User: Here are the two sequences.

The target, a cytoplasmic protein from Oceanispirochaeta: MKKVIIFAFQGEPVCFAHAMLNVLNMDEKGYETGLIIEGSACSLIGALNEPSHPQHKLYSKIISKGLLAGVCRACCHQMGTLEEAEAQGLPLLSDMAGHPPMEPWISKGYEVITL

The starting nanobody: QVQLVESGGGLVQAGGSLRLSCGASGTISIFNTLGWYRQASGKQRELVASIYRDGKTDYADSVKGRFTISRDNAKNTVYLQMNSLKPEDTAVYYCKARLKADGDLLFYWGQGTQVTVSS

Predicted starting complex, target first:
Amino acid sequence: MKKVIIFAFQGEPVCFAHAMLNVLNMDEKGYETGLIIEGSACSLIGALNEPSHPQHKLYSKIISKGLLAGVCRACCHQMGTLEEAEAQGLPLLSDMAGHPPMEPWISKGYEVITL
Amino acid sequence: QVQLVESGGGLVQAGGSLRLSCGASGTISIFNTLGWYRQASGKQRELVASIYRDGKTDYADSVKGRFTISRDNAKNTVYLQMNSLKPEDTAVYYCKARLKADGDLLFYWGQGTQVTVSS
Repeated sequence: MKKVIIFAFQGEPVCFAHAMLNVLNMDEKGYETGLIIEGSACSLIGALNEPSHPQHKLYSKIISKGLLAGVCRACCHQMGTLEEAEAQGLPLLSDMAGHPPMEPWISKGYEVITL
Repeated sequence: QVQLVESGGGLVQAGGSLRLSCGASGTISIFNTLGWYRQASGKQRELVASIYRDGKTDYADSVKGRFTISRDNAKNTVYLQMNSLKPEDTAVYYCKARLKADGDLLFYWGQGTQVTVSS
């Protein structure tokens, strides 16, 4: 069984859309897969939650399918989106000095891809 | 630890019907997504149908209008009703459950059940 975790670092909306599309595509192919929102991508979570946002449907699908593995707490604080992440009930991760570590995924046999 | 056990597979003629069942050892209401995948010999595994916690469903284009996914939380069971079966539907069918990912991804797979559709 193929295992892939995608860490999305880029706050550029087109880059982030590709991270979401790849996670959905891998899930459809039976991969054990998920998305971690990191870096400047943490700035997007408020806008993505608005129903009028062009990528809202993709974002909502990631969440409803349980494919969002985590969001970086420290980066949300830095981007000013921490309260929005809490209001959405997103899984805020902080185990590595306030950030989600990659190592646990590697030790579980996941391929880690950064976008 | 949750266990998923599929049943209801078998040999059926084209145009026939089968109903697959996936029994869970734990409460299925806690899962974000329950679904059926299939893998034909020599092919990649593919999603067939999903049912979410809120009751919404998704289907692969190849099965829309012929297959129906449903869940019975009281019986801890997920079903796949397969109608108008075609030889192309021949595959091993797997039940999958996904628990909320909270710093981890928790996936549970059944062992699979063979469905064979003869012409």

Where do they meet?

Expert: The site spans the target's Asp27 to Gly34 and Lys61 to Ala69, plus nearby residues including Trp105 and Lys108. The binder uses all three CDR loops and part of its framework, numbered here sequentially along the chain. All structures and binding effects are computational predictions, not measurements.

User: The first step mutates the binder with T33Q and F107L. Its Thr33, in CDR1, hydrogen-bonds to the backbone of target Lys65, and Phe107, in CDR3, rests against target Glu32. What happens?

Expert: Predicted affinity decreases. Leu107 still meets target Glu32, but Gln33 only grazes target Asp27 and Lys65. The lost hydrogen bond may matter, though either mutation could be responsible.

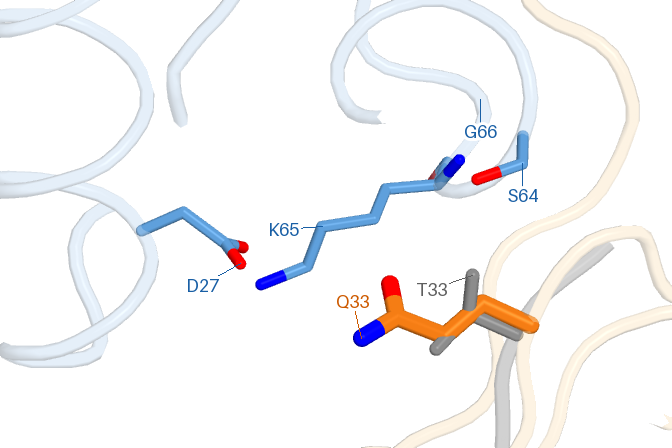
T33Q near target Asp27 and Lys65, with the old side chain gray, the new one orange and target residues blue. The close-ups each come from a single predicted structure, whose polar contacts are dashed; some don't hold up in repeat predictions, and the text doesn't count them.

User: What about Y52E, D58W and G103V? In CDR2, Tyr52 lies against target Lys65 and Asp58 forms a salt bridge with target Lys61. In CDR3, Gly103 shares a backbone hydrogen bond with target Ala69.

Expert: Predicted affinity decreases sharply, and no reliable pose emerges. Removing an aromatic contact, a charge pair and glycine's flexibility together may be too disruptive.

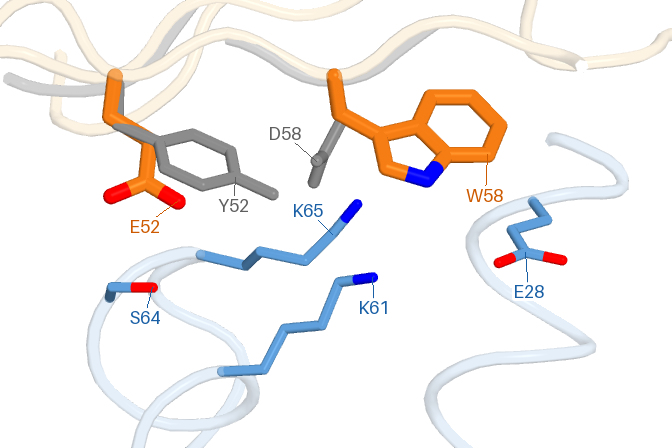
Y52E and D58W overlaid on the earlier pose, near target Lys61 and Lys65.

User: Next come K56S, D102G and F107H. Lys56 in CDR2 has no stable contact, Asp102 in CDR3 brushes target Ala69 and Pro91, and Phe107 meets target Glu32.

Expert: There is a decrease in predicted affinity. Ser56 makes no lasting contact, Gly102 skims target Pro91 and Leu93, and His107 stays on target Glu32. Binder Gly103 loses its hydrogen bond and Leu105 leaves target Tyr110, suggesting that CDR3 shifts.

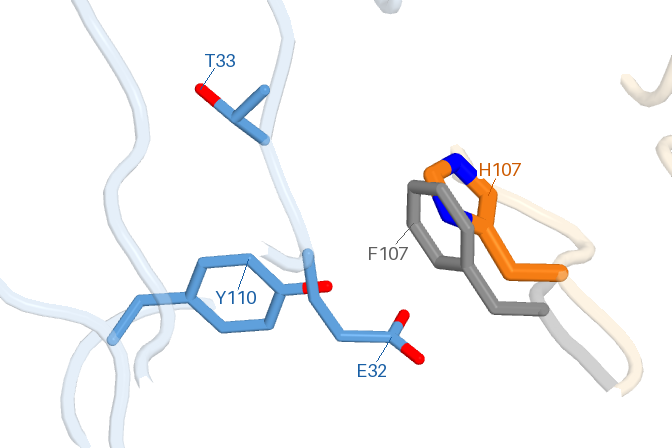
F107H beside target Glu32, Thr33 and Tyr110.

User: And Y52F, R98T and L105P? Tyr52 touches target Lys65. In CDR3, Arg98 pairs with target Asp27 and hydrogen-bonds to the backbone of target Thr33 and Lys65, while Leu105 nestles among target Thr33, Gly34, Ala69, Trp105 and Tyr110.

Expert: The decrease in predicted affinity is large, with no dependable pose. Proline may distort the loop and forfeit leucine's packing, but its effect cannot be separated from the others.

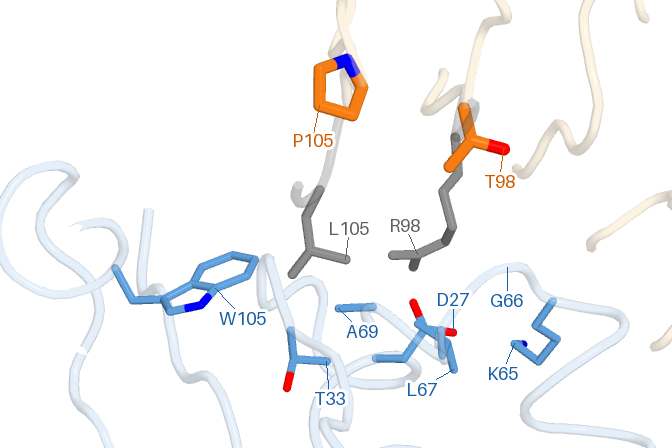
L105P and R98T laid onto the earlier pose, near target Asp27, Ala69 and Trp105.

User: How do K100A and L106Y fare, both in CDR3? Lys100 just brushes target Gly89, and Leu106 has no stable contact.

Expert: Predicted affinity increases greatly, making this the incumbent, the best design so far. Ala100 settles against target Gly66, while Tyr106 has no steady partner. Binder Gln44 gains contact with target Lys29, and Phe107 with target Thr33, although Gly103 loses its hydrogen bond and Leu105 some packing. A small, neutral residue may fit better at 100, but Tyr106 could also help by shaping the loop.

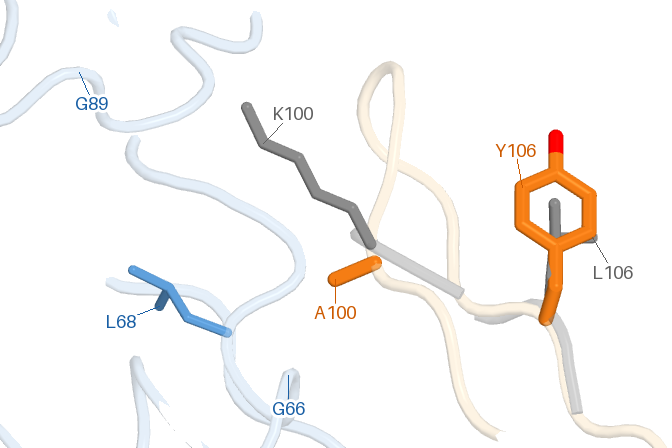
K100A and L106Y with target Gly66, Leu68 and Gly89.

User: On that incumbent, what do T33I and L105N do? Binder Thr33 hydrogen-bonds to target Lys65, and Leu105 now sits against target Ala69 and Trp105.

Expert: They decrease predicted affinity steeply, leaving the pose uncertain. Isoleucine has no hydroxyl for hydrogen bonding, and asparagine brings a polar amide to a nonpolar patch. Either could hurt.

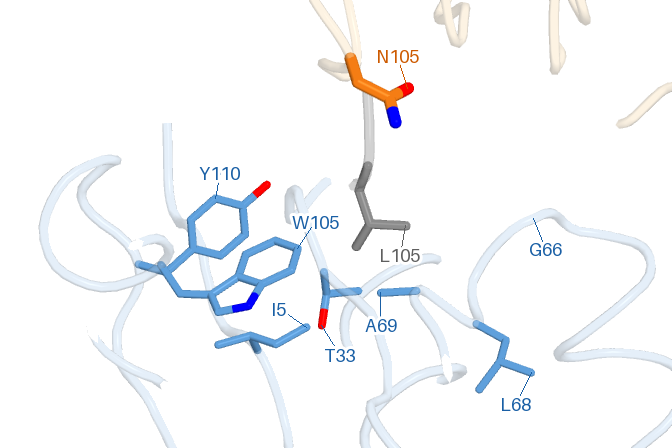
L105N superimposed on the earlier pose, near target Ala69, Trp105 and Tyr110.

User: Now K96R and G103D. Lys96 in CDR3 forms a salt bridge with target Asp27, and Gly103 lightly touches target Ala69, Leu93 and Trp105.

Expert: A large decrease in predicted affinity follows, without a credible pose. Arginine keeps the charge but changes its geometry, and aspartate may crowd glycine's nonpolar surroundings.

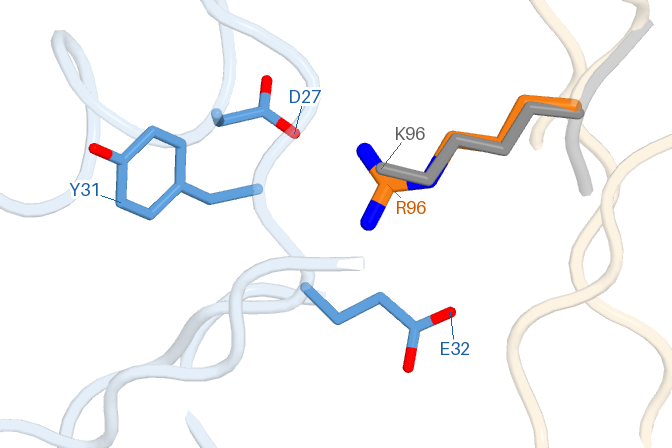
K96R placed on the earlier pose, beside target Asp27, Tyr31 and Glu32.

User: What of R98Q with F107R? Arg98 pairs with target Asp27 and hydrogen-bonds to the backbone of target Lys65, close to that lysine's positive charge. Phe107 covers target Glu32 and Thr33.

Expert: Predicted affinity decreases heavily, and the binder cannot be placed reliably. Arg107 could in principle pair with target Glu32, but perhaps that surface suits a flat, nonpolar ring better. Gln98 may contribute too.

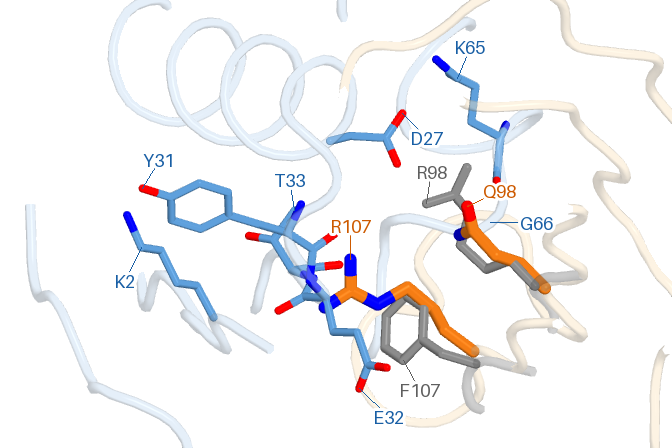
R98Q and F107R overlaid on the earlier pose, near target Asp27, Glu32 and Lys65.

User: Then Y52H, G103F and F107W? Tyr52 leans on target Lys65, Gly103 skims target Ala69, Leu93 and Trp105, and Phe107 contacts target Glu32 and Thr33.

Expert: Together they bring a large decrease in predicted affinity and no trustworthy pose. Added bulk at 103 and 107 may keep CDR3 from seating.

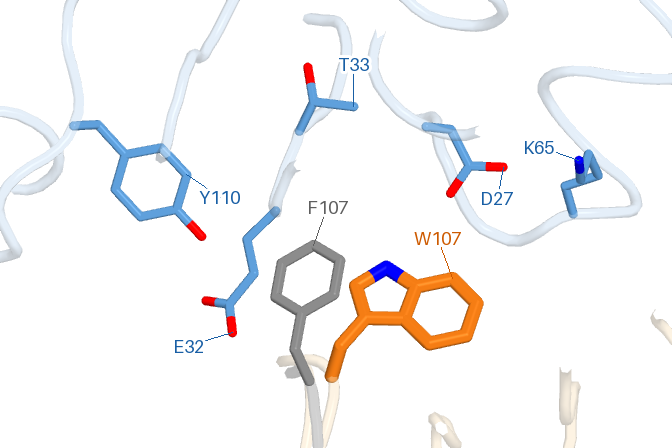
F107W laid onto the earlier pose, near target Glu32, Thr33 and Tyr110.

User: Consider G103D, L105I and F107L. Gly103 and Leu105 both adjoin target Ala69 and Trp105, and Phe107 lies on target Glu32 and Thr33.

Expert: Predicted affinity decreases markedly, with the pose unresolved. Two mutations preserve hydrophobicity, but branching and shape may matter as well. Aspartate at 103 is another possible cause.

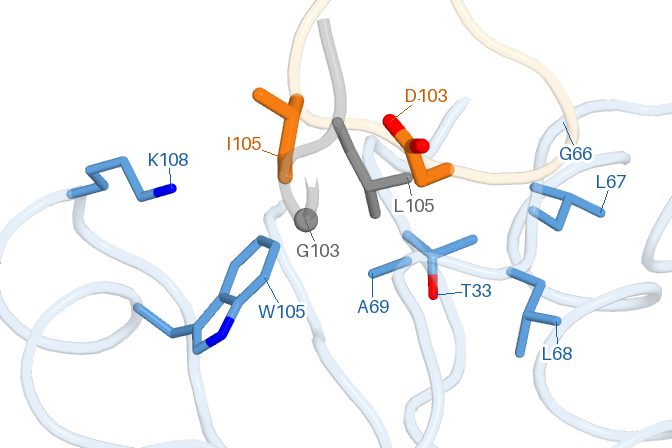
L105I and G103D superimposed on the earlier pose, near target Ala69, Trp105 and Lys108.

User: What about G103R and D104L? Gly103 grazes target Leu93 and its neighbors, and Asp104 in CDR3 forms a salt bridge with target Lys108.

Expert: The result is a large decrease in predicted affinity. Yet Arg103 pairs with target Asp95, touches target Leu93 and hydrogen-bonds to the backbone of target Leu92, while Leu104 meets target Trp105. Binder Gln44 and Ala100 lose their contacts, so the new interactions may come at the cost of fit elsewhere.

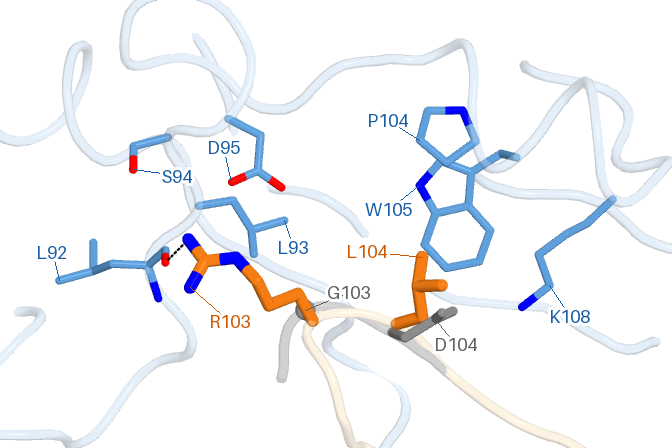
G103R and D104L with target Leu92, Leu93, Asp95, Trp105 and Lys108.

User: And L105M with F107I? Leu105 sits on target Ala69 and Trp105, and Phe107 on target Glu32 and Thr33.

Expert: Predicted affinity decreases substantially, and no pose is convincing. Both replacements are hydrophobic, which suggests that at least one position needs a particular shape.

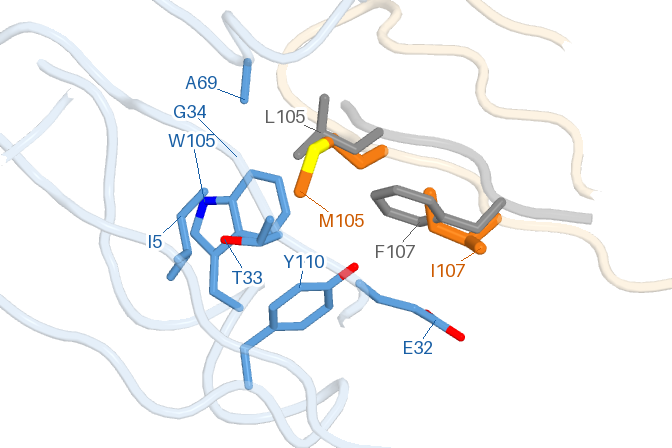
L105M and F107I near target Glu32, Ala69 and Trp105.

User: Next are G103L and D104E. Gly103 brushes target Ala69, Leu93 and Trp105, and Asp104 pairs with target Lys108.

Expert: Predicted affinity shows a steep decrease. Leu103 lies against target Pro91 and Leu93, and Glu104 keeps the salt bridge, so the contacts do not explain it. Replacing glycine may strain the loop.

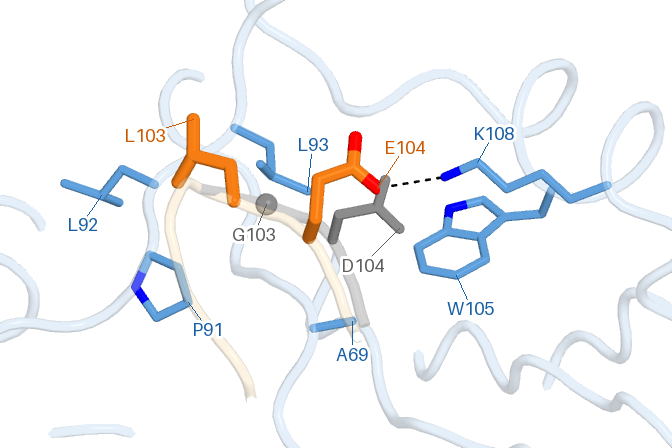
G103L and D104E beside target Pro91, Leu93 and Lys108.

User: How about R98V, A100P and D104Y? Arg98 and Asp104 form salt bridges with target Asp27 and Lys108 respectively, and Ala100 touches target Gly66.

Expert: Predicted affinity increases, and all three carry into a new incumbent. Val98 and Pro100 rest on target Gly66, and Tyr104 on target Trp105 and Lys108. Binder Asn32 gains a hydrogen bond to the backbone of target Ile63, while Leu105 and Phe107 reach target Leu67. Neither salt bridge is essential here. Better packing and relief of the repulsion between Arg98 and target Lys65 may compensate.

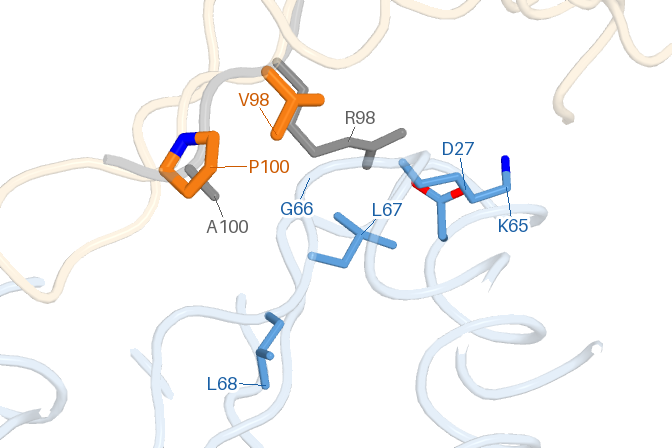
R98V and A100P with target Asp27, Lys65, Gly66 and Leu67.

User: From there, what do G103V, L105E and F107Y do? Gly103 skims target Leu93 and its neighbors, Leu105 contacts target Gly34, Leu67, Ala69 and Trp105, and Phe107 meets target Glu32, Thr33 and Leu67.

Expert: They cause a large decrease in predicted affinity, with no reliable placement. Burying glutamate in that nonpolar patch is probably costly, though the other mutations may share responsibility.

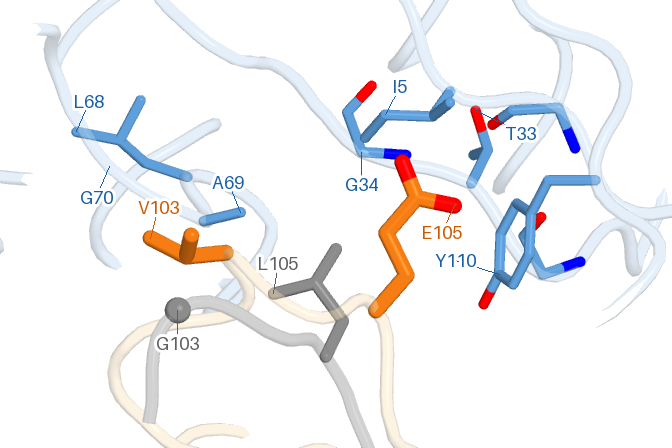
L105E and G103V overlaid on the earlier pose, near target Thr33, Gly34 and Ala69.

User: And V98A with L105F? Val98 touches target Gly66, and Leu105 lies among target Gly34, Leu67, Ala69 and Trp105.

Expert: Predicted affinity decreases sharply, and the pose is doubtful. Alanine may leave a gap, or phenylalanine may fit leucine's space poorly.

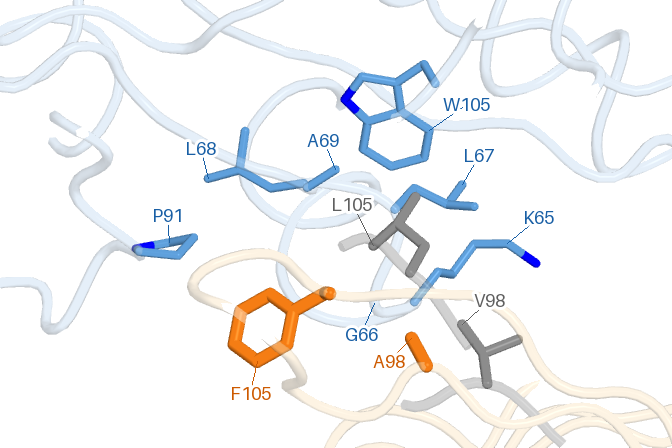
L105F and V98A near target Gly66, Leu67, Ala69 and Trp105.

User: What about P100A and Y104T? Pro100 rests on target Gly66, and Tyr104 on target Trp105 and Lys108.

Expert: Predicted affinity increases, so this becomes the incumbent. The restored Ala100 keeps the contact with target Gly66, and Thr104 hydrogen-bonds to target Lys108, although binder Asn32 loses its bond to target Ile63. A compact hydroxyl side chain may suit that lysine, but neither mutation is tested alone.

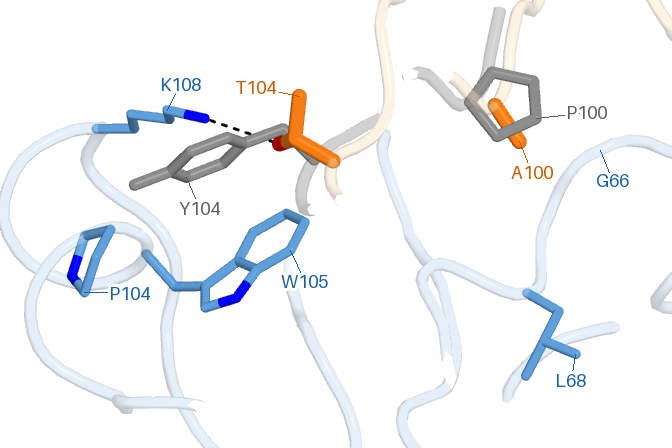
Y104T and P100A with target Gly66, Trp105 and Lys108.

User: Which design is best overall?

Expert: This incumbent, with R98V, K100A, D104T and L106Y relative to the start. Its predicted affinity is far higher, and its interface is modeled with confidence.

Its sequence: QVQLVESGGGLVQAGGSLRLSCGASGTISIFNTLGWYRQASGKQRELVASIYRDGKTDYADSVKGRFTISRDNAKNTVYLQMNSLKPEDTAVYYCKAVLAADGTLYFYWGQGTQVTVSS

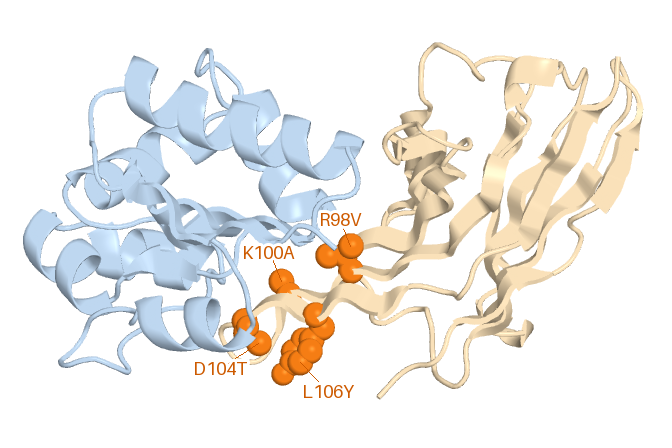
The final complex, with the target pale blue, the binder pale orange and side chains that differ from the start as orange spheres.

User: What does this target want from a binder?

Expert: The predictions favor a closely fitted CDR3. On the binder, that means compact nonpolar residues at 98 and 100 against target Gly66, and a hydrogen-bonding threonine at 104 facing target Lys108. Leu105 covers target Leu67, Ala69 and Trp105, while Phe107 covers target Glu32, Thr33 and Leu67. Tyr106 is retained without a clear role.

Around that loop, binder Lys96 and Tyr37 engage target Asp27, binder Thr33 and Tyr52 hold target Lys65, and binder Asp58 pairs with target Lys61. Framework residues Gln44, Leu47 and Trp109 add contacts along target Glu28 to Glu32.

The predictions disfavor replacing binder Gly103, Leu105 or Phe107, even with similar chemistry, and do not reward extra salt bridges for their own sake. Because every step combines mutations, these single-position preferences remain inferences.